Mutational analysis of a nanobody designed against ribosomal protein uL24

The target was bacterial large ribosomal subunit protein uL24.

Target sequence: MKVKKGDKVLVIKGRDRGKSGHVASADHQLGKVKVEGVNIHKRHQRRGGQNRQPGGIVEVVAAMPVESVMLICPSCNHPTRVGYHRIGEVKKRVCRVCKAIIEDVKK

Starting nanobody, numbered sequentially along the chain: EVQLVESGGGLVQPGGSLTLSCAASGFTIYDAWMAWYRQAPGKKRELVAYITGDGDTNYMKSVKGRFTISRDNAKNSVYLQMNSLRAEDTAVYYCAAFDIRRIETYWGQGTLVTVSS

Structure prediction before any mutation:
């Protein structure tokens, strides 16, 4: 998949166009990603059912189509389309701007 | 026709300050990813700072705390305030823009900054 968890991405479509953040999760089957700090929805979250009153408002990062984001290359820091290059038996992502290998982010 | 025109470069003493300006024409920077790069003689071009359409900024380690990137969408311009300049900051500084609507990158011609006593 062209974007993976931990990648820095720029939002290029939708209401969050122009924002950036790190990919929190990527769903290959659905073609969806969650980006930290982007596509945040406010929801009432479960509150205690006792005599206390406070309801909680929490922020939830909602998934967005992978086509709505673009990788920010970790080598040249430029937004880029992702190319691919076969190195041995492994297909590696390549930045189309600077031609550097885009390594997967660990952790 | 898209143009990015840098200005504000010059000769300055160590510890001094300069403000670089980048005026864009032919497209709006409203939601564009905007950046300053620099290139010293014999070195590859390197990112100095970028600012996203919503104001998220990123700086190279050696300039953090000394340089500030900003944007003024009403003037269709981006700025780099450079304080506490050092000799190693000597380079040609380039404005860059990524136009997310056209999926295109634009570059300025560059402005020279020389830091020398």
């Amino acid at each position: 998949m062209k974007v993976k968890k931990g990648d820095k991405v720029l939002v290029i479509k939708g209401r969050d166009r122009g924002k950036s953040g790190h990919v929190a999760s990527a769903d290959h089957q659905l073609g969806k990603v969650k980006v930290e700090g982007v596509n945040i929805h406010k929801r009432h979250q479960r509150r205690g059912g006792q005599n206390r009153q406070p309801g909680g408002i929490v922020e939830v990062v909602a998934a967005m189509p992978v086509e709505s984001v673009m990788l920010i290359c970790p080598s040249c820091n430029h937004p880029t389309r992702v190319g691919y290059h076969r190195i041995g038996e492994v297909k590696k992502r390549v930045c189309r701007v600077c031609k550097a290998i885009i390594e997967d982010v660990k952790k | 026709e898209v143009q990015l025109v840098e200005s504000g470069g010059g000769l300055v003493q160590p510890g001094g300050s300069l403000t670089l300006s980048c005026a864009a024409s032919g497209f709006t920077i409203y939601d564009a990813w905007m950046a300053w790069y620099r290139q010293a003689p014999g070195k590859k071009r390197e990112l100095v700072a970028y600012i996203t359409g919503d104001g998220d900024t990123n700086y190279m380690k050696s300039v953090k705390g000394r340089f500030t990137i900003s944007r003024d969408n009403a003037k269709n311009s981006v700025y780099l305030q450079m304080n506490s300049l050092r000799a190693e900051d000597t380079a040609v500084y380039y404005c860059a823009a990524f136009d997310i609507r056209r999926i295109e990158t634009y570059w300025g011609q560059g402005t020279l900054v020389t830091v020398s006593s």

All structures and effects on binding described here were computed by a model, and none was measured.

1. The first candidate carried p.Phe98Val in CDR3 of the nanobody, where the phenylalanine lay against Leu10, Met70 and Pro79 of the target. The mutation was predicted to be deleterious, and the starting design remained the running best. The complex could not be modelled reliably, but valine was probably too small to replace the broad face of the ring.

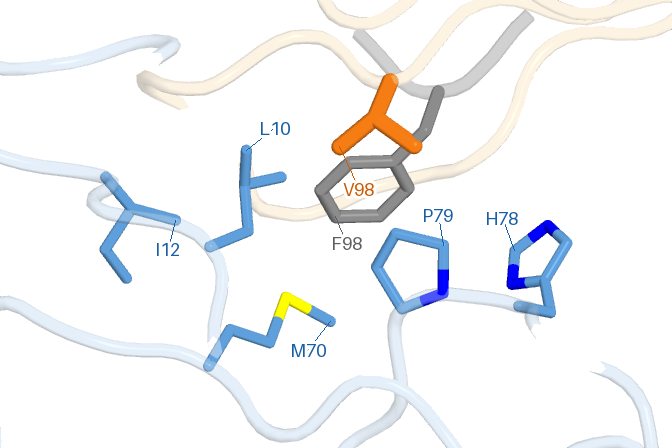
Position 98 with p.Phe98Val, showing the old side chain in gray, the new one in orange, and target Leu10, Ile12, Met70, His78 and Pro79 in blue. The close-ups each come from a single predicted structure, whose polar contacts are dashed; the text counts only contacts that most of the models share.

2. In CDR2, p.Asp56Ser replaced an aspartate that formed a hydrogen bond with target Ser20. The predicted effect was deleterious, and the aspartate was kept. No dependable binding mode emerged. Being shorter and uncharged, serine may have been a poorer partner for Ser20 and the target's nearby, positively charged Lys8.

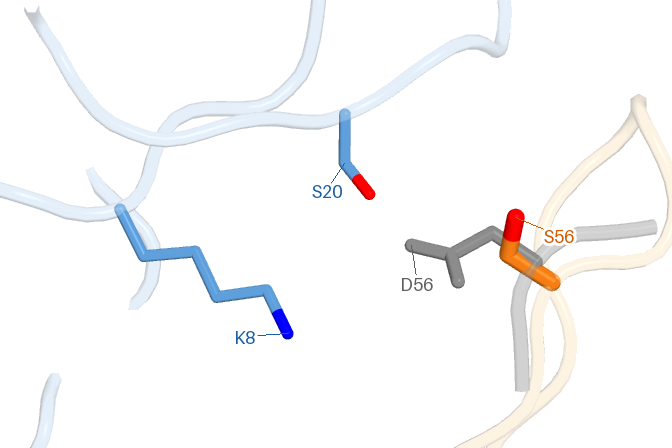
The p.Asp56Ser site with target Lys8 and Ser20.

3. The mutation p.Asp31Tyr altered a CDR1 residue that made a salt bridge with target Arg17. It was predicted to be deleterious and was set aside. The nanobody's placement became uncertain, so either the lost charge or the added bulk could have been responsible.

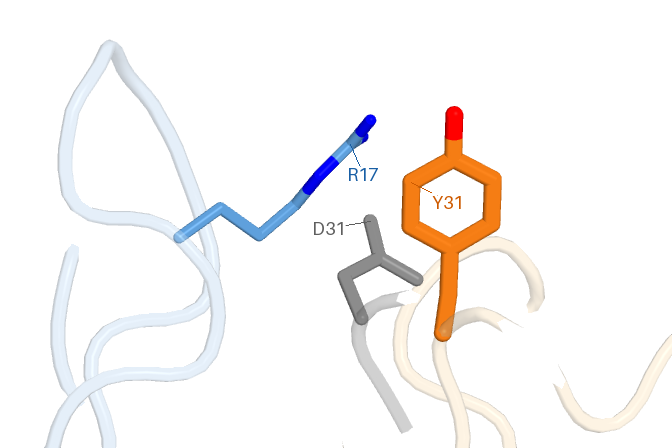
The p.Asp31Tyr site beside target Arg17.

4. The next candidate, p.Tyr50Met, changed a CDR2 tyrosine that was hydrogen-bonded to target Lys8. Methionine was predicted to be deleterious, leaving the running best unchanged. Its contacts could not be assigned with confidence, although a flexible chain with neither ring nor hydroxyl plausibly offered the target less to hold.

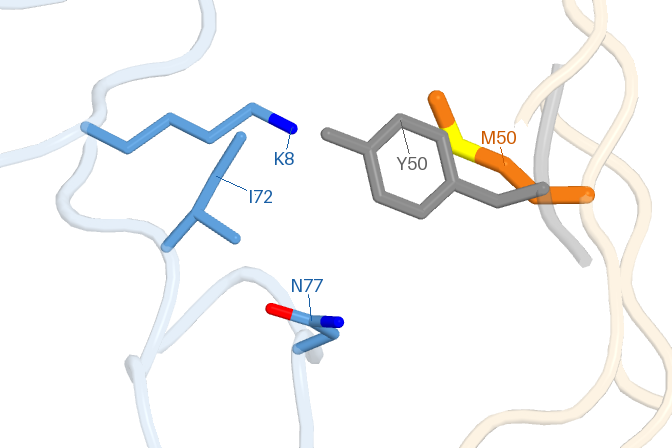
A view of p.Tyr50Met with target Lys8, Ile72 and Asn77.

5. With p.Phe98Leu, leucine took the place of the CDR3 ring that rested on target Leu10, Met70 and Pro79. This was predicted to be deleterious, and phenylalanine stayed. As with valine, no trustworthy complex was obtained. Leucine is the larger of the two, so the result suggested that extra aliphatic bulk could not substitute for a flat aromatic surface.

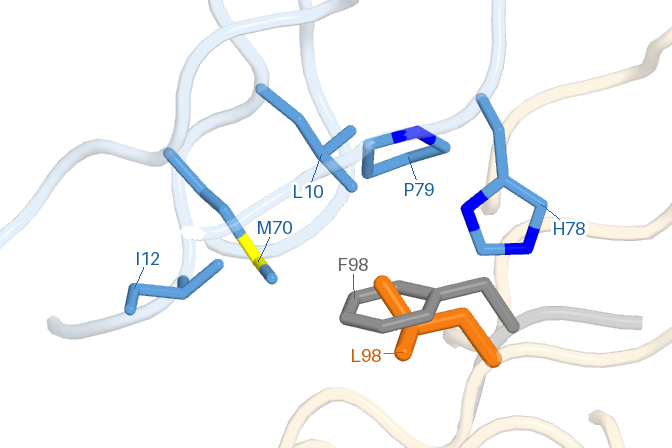
The p.Phe98Leu site among target Leu10, Ile12, Met70, His78 and Pro79.

6. In p.Asp54Asn, a CDR2 aspartate that leaned on target Lys19 became the corresponding amide. The mutation was predicted to be strongly beneficial, and this candidate became the running best. Asn54 kept the Lys19 contact and added a hydrogen bond to the backbone of target Ser20, while nanobody Phe98 gained contact with target His78. An amide can donate a hydrogen bond, which a carboxylate cannot, and this probably suited the exposed backbone of the target strand.

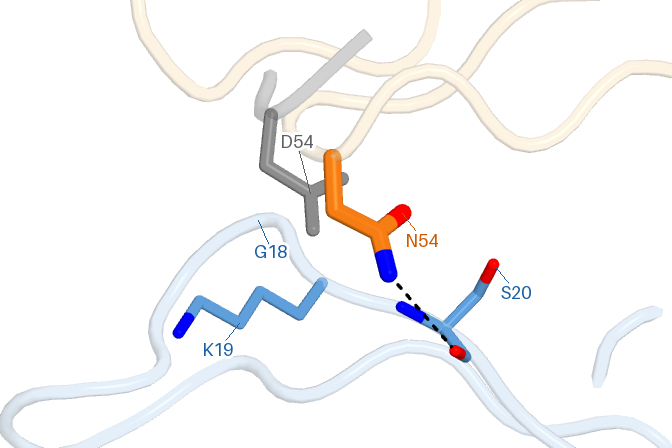
A view of p.Asp54Asn with target Gly18, Lys19 and Ser20.

7. On the Asn54 background, p.Ile100Leu exchanged a CDR3 isoleucine that touched target Leu10, Ile12 and Arg17 for its isomer. The exchange was predicted to be deleterious and was not retained. Leucine touched the same residues, and new contacts even appeared from nanobody Trp33 to target Leu10 and from nanobody Ile103 to target Ile12. The contacts therefore did not explain the result. One possibility was that branching at the beta carbon, which leucine lacks, helped shape the loop.

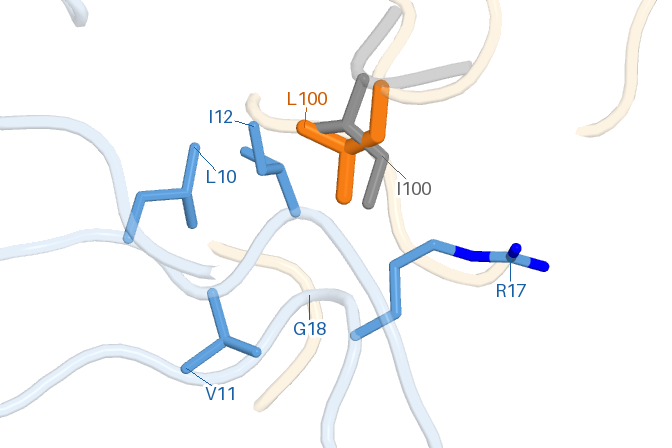
The p.Ile100Leu site with target Leu10, Ile12 and Arg17.

8. The CDR1 mutation p.Trp33Thr replaced a tryptophan lying against target His78 and Pro79. Its predicted effect was strongly deleterious, so tryptophan was kept. The nanobody could no longer be placed convincingly on the target, presumably because threonine covered little of the surface that the indole had occupied.

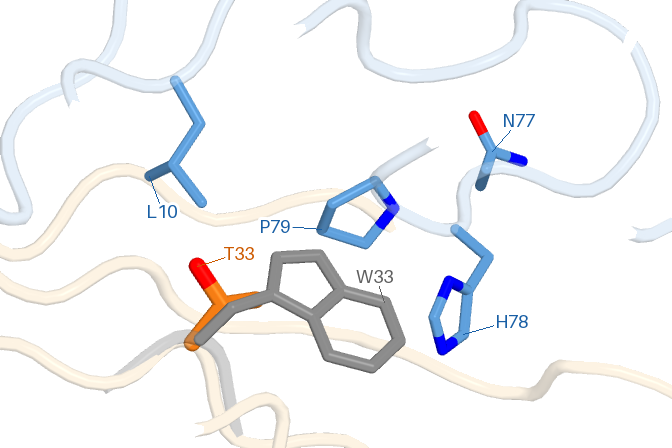
The p.Trp33Thr variant laid onto the earlier design's pose, with target Leu10, Asn77, His78 and Pro79.

9. Candidate p.Gly53Asn added a side chain in CDR2, where the glycine backbone was hydrogen-bonded to the backbone of target Gly18. The addition was predicted to be strongly deleterious and was dropped. No reliable structure showed why, but the close approach of the main chains may have required glycine's small size or unusual backbone freedom.

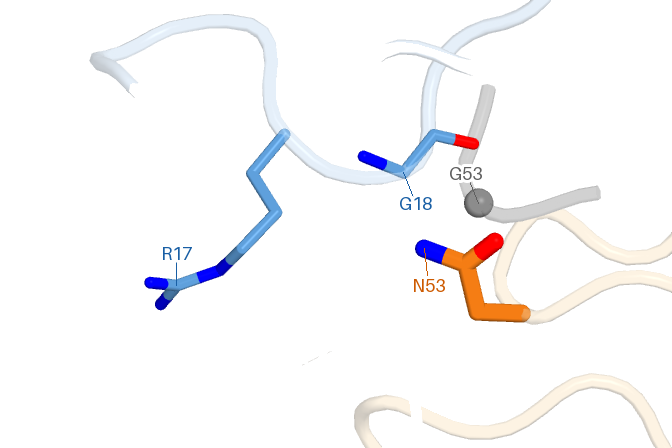
The p.Gly53Asn site with target Arg17 and Gly18.

10. Also in CDR2, p.Gly55Arg replaced a glycine that had no consistent contact with the target. Arginine was predicted to be beneficial and joined Asn54 in the running best. It made no lasting contact either, so the interface offered no direct explanation. An effect on loop conformation or overall charge was possible.

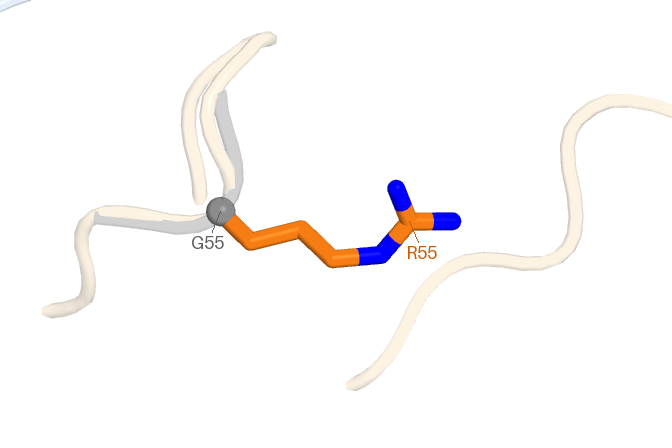
The p.Gly55Arg site, with no target residue near enough to be drawn.

11. The mutation p.Ile100Thr put a smaller, polar residue where the CDR3 isoleucine met target Leu10, Ile12 and Arg17. It was predicted to be strongly beneficial and was carried forward with Asn54 and Arg55. Thr100 preserved those contacts, and its backbone formed a hydrogen bond to Arg17. Nanobody Trp33, Ile103 and Thr105 gained packing against target Leu10, Ile12 and His78, respectively, although nanobody Asp31 lost its salt bridge to Arg17. Unlike leucine, threonine keeps the beta branch, and its smaller volume may have let the surrounding residues settle closer to the target.

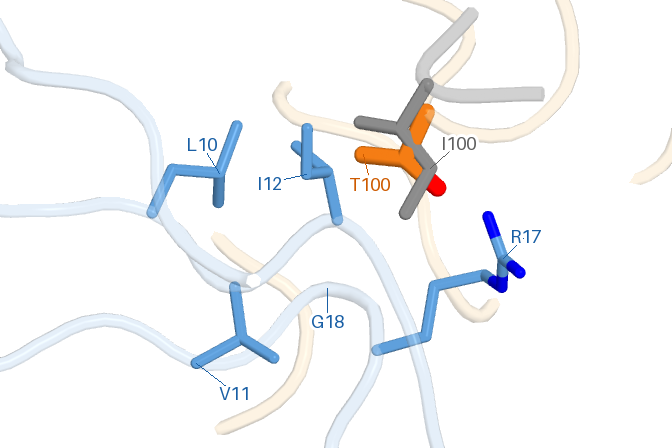
A view of p.Ile100Thr with target Leu10, Ile12 and Arg17.

12. At the adjacent CDR3 position, p.Arg101Tyr replaced an arginine that lay against target Arg17, bringing like charges together. The mutation was predicted to be neutral, and the running best kept arginine. Tyrosine maintained the contact without the positive charge, but nanobody Thr105 no longer packed against target His78. These changes may have cancelled, or the repulsion may have cost little to begin with.

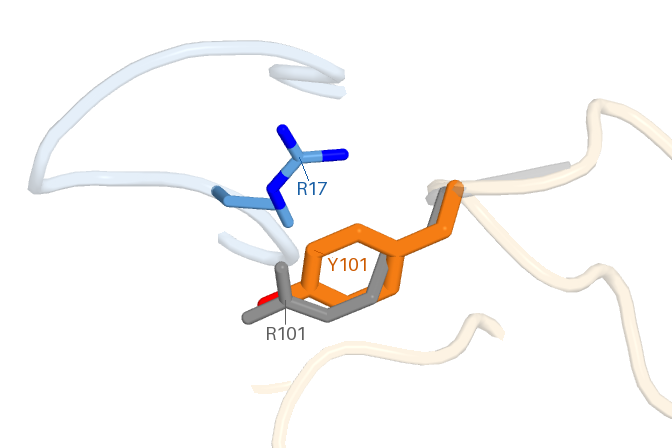
The p.Arg101Tyr site beside target Arg17.

13. In CDR2, p.Thr52Leu changed a threonine that touched target Leu10 and Ser20 and was hydrogen-bonded to the latter. A strongly deleterious effect was predicted, and threonine stayed. Leucine retained only the packing against Ser20. Nanobody Trp33 lost both its contact with target Leu10 and its hydrogen bond to the backbone of target Asn77, while nanobody Tyr50 traded contact with target Ile72 for a hydrogen bond to target Lys8. The larger side chain, lacking a hydroxyl, seemed to have unsettled its neighbours as well.

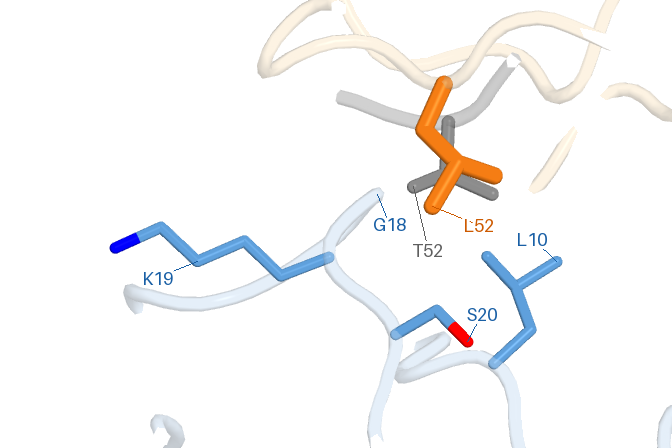
The p.Thr52Leu site with target Leu10, Gly18, Lys19 and Ser20.

14. Candidate p.Phe98Met replaced the CDR3 ring, which now contacted target Leu10, Met70, His78 and Pro79. It was predicted to be deleterious and was not adopted. Methionine reached only Met70 and Pro79, and nanobody Thr105 also lost its packing against His78. A narrow, flexible chain apparently could not span the patch as the ring did.

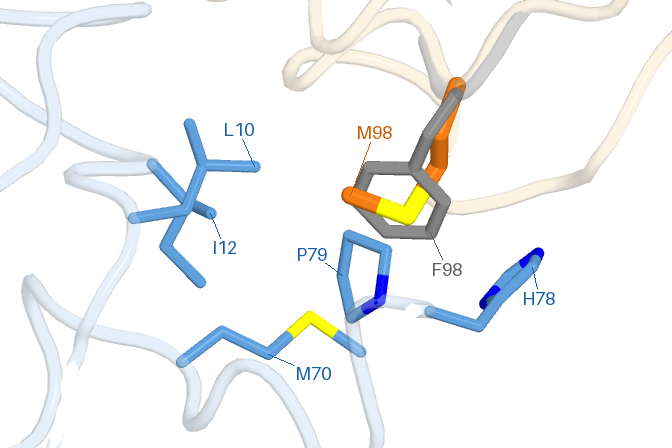
A view of p.Phe98Met with target Leu10, Ile12, Met70, His78 and Pro79.

15. The mutation p.Trp33Thr was tried again in the current running best, where the CDR1 tryptophan touched target Leu10, His78 and Pro79 and was hydrogen-bonded to the backbone of target Asn77. Here too it was predicted to be strongly deleterious and was discarded. Threonine merely grazed Leu10, and nanobody Thr52 and Thr105 lost their packing against Leu10 and His78, respectively. The indole probably supported nearby contacts in addition to making its own.

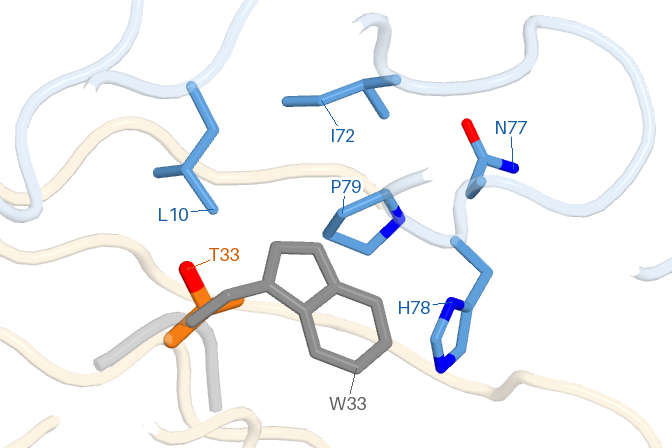
The p.Trp33Thr site with target Leu10, Ile72, Asn77, His78 and Pro79.

16. With p.Phe98Ile, a beta-branched residue replaced the CDR3 phenylalanine that covered target Leu10, Met70, His78 and Pro79. Isoleucine was predicted to be strongly deleterious, and the running best stood. Of those contacts, only His78 and Pro79 remained. Nanobody Asp31 regained its salt bridge to target Arg17, but the hydrogen bonds from nanobody Trp33 to target Asn77 and from nanobody Thr100 to Arg17 disappeared, as did the contact of nanobody Thr52 with Leu10. Together with the valine, leucine and methionine results, this suggested that the ring's shape helped seat the whole interface.

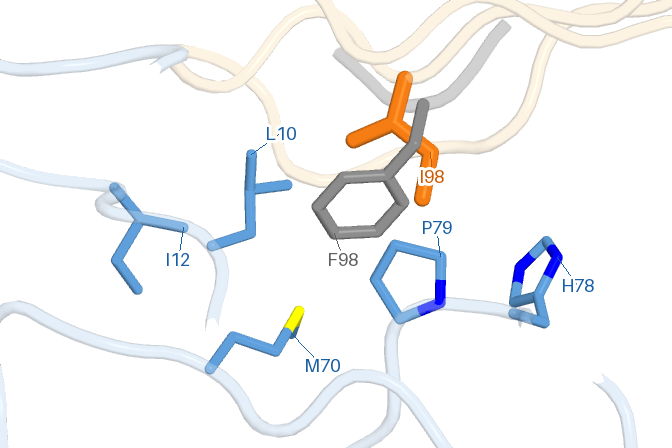
The p.Phe98Ile site among target Leu10, Ile12, Met70, His78 and Pro79.

The best design overall was candidate 11, which combined p.Asp54Asn, p.Gly55Arg and p.Ile100Thr. Relative to the starting nanobody, the combination was predicted to be strongly beneficial, and its interface was modelled with confidence.

Final sequence: EVQLVESGGGLVQPGGSLTLSCAASGFTIYDAWMAWYRQAPGKKRELVAYITGNRDTNYMKSVKGRFTISRDNAKNSVYLQMNSLRAEDTAVYYCAAFDTRRIETYWGQGTLVTVSS

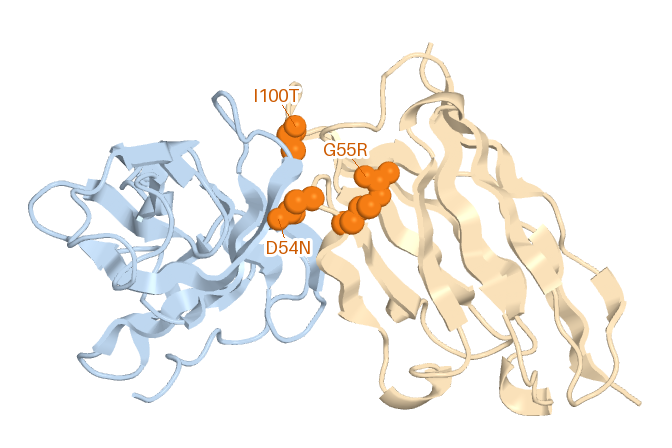
The whole final complex, with the target in pale blue, the nanobody in pale orange and the side chains that differ from the start as orange spheres.

Against this target, the predictions favored an aromatic core, with nanobody Trp33 and Phe98 covering target Leu10, His78 and Pro79, and Phe98 also reaching Met70. Beside that core, nanobody Tyr50, which finally lay against target Ile72 and Asn77, was preferred to methionine.

Along the target strand from Gly18 to Ser20, they favored compact CDR2 residues able to form hydrogen bonds: Thr52, Gly53 through its backbone, the amide of Asn54, and Asp56, which also paired with target Lys8. Arginine was preferred to glycine at nanobody position 55, though it had no steady partner. Near target Ile12 and Arg17, the small, beta-branched threonine did best at nanobody position 100, aspartate was preferred to tyrosine at 31, and position 101 accepted arginine or tyrosine.

The changes to avoid, on these predictions, were replacing the nanobody's rings at 33, 50 or 98 with nonaromatic side chains, adding bulk at 52 or 53, trading the carboxylate at 56 for serine, and placing leucine at 100.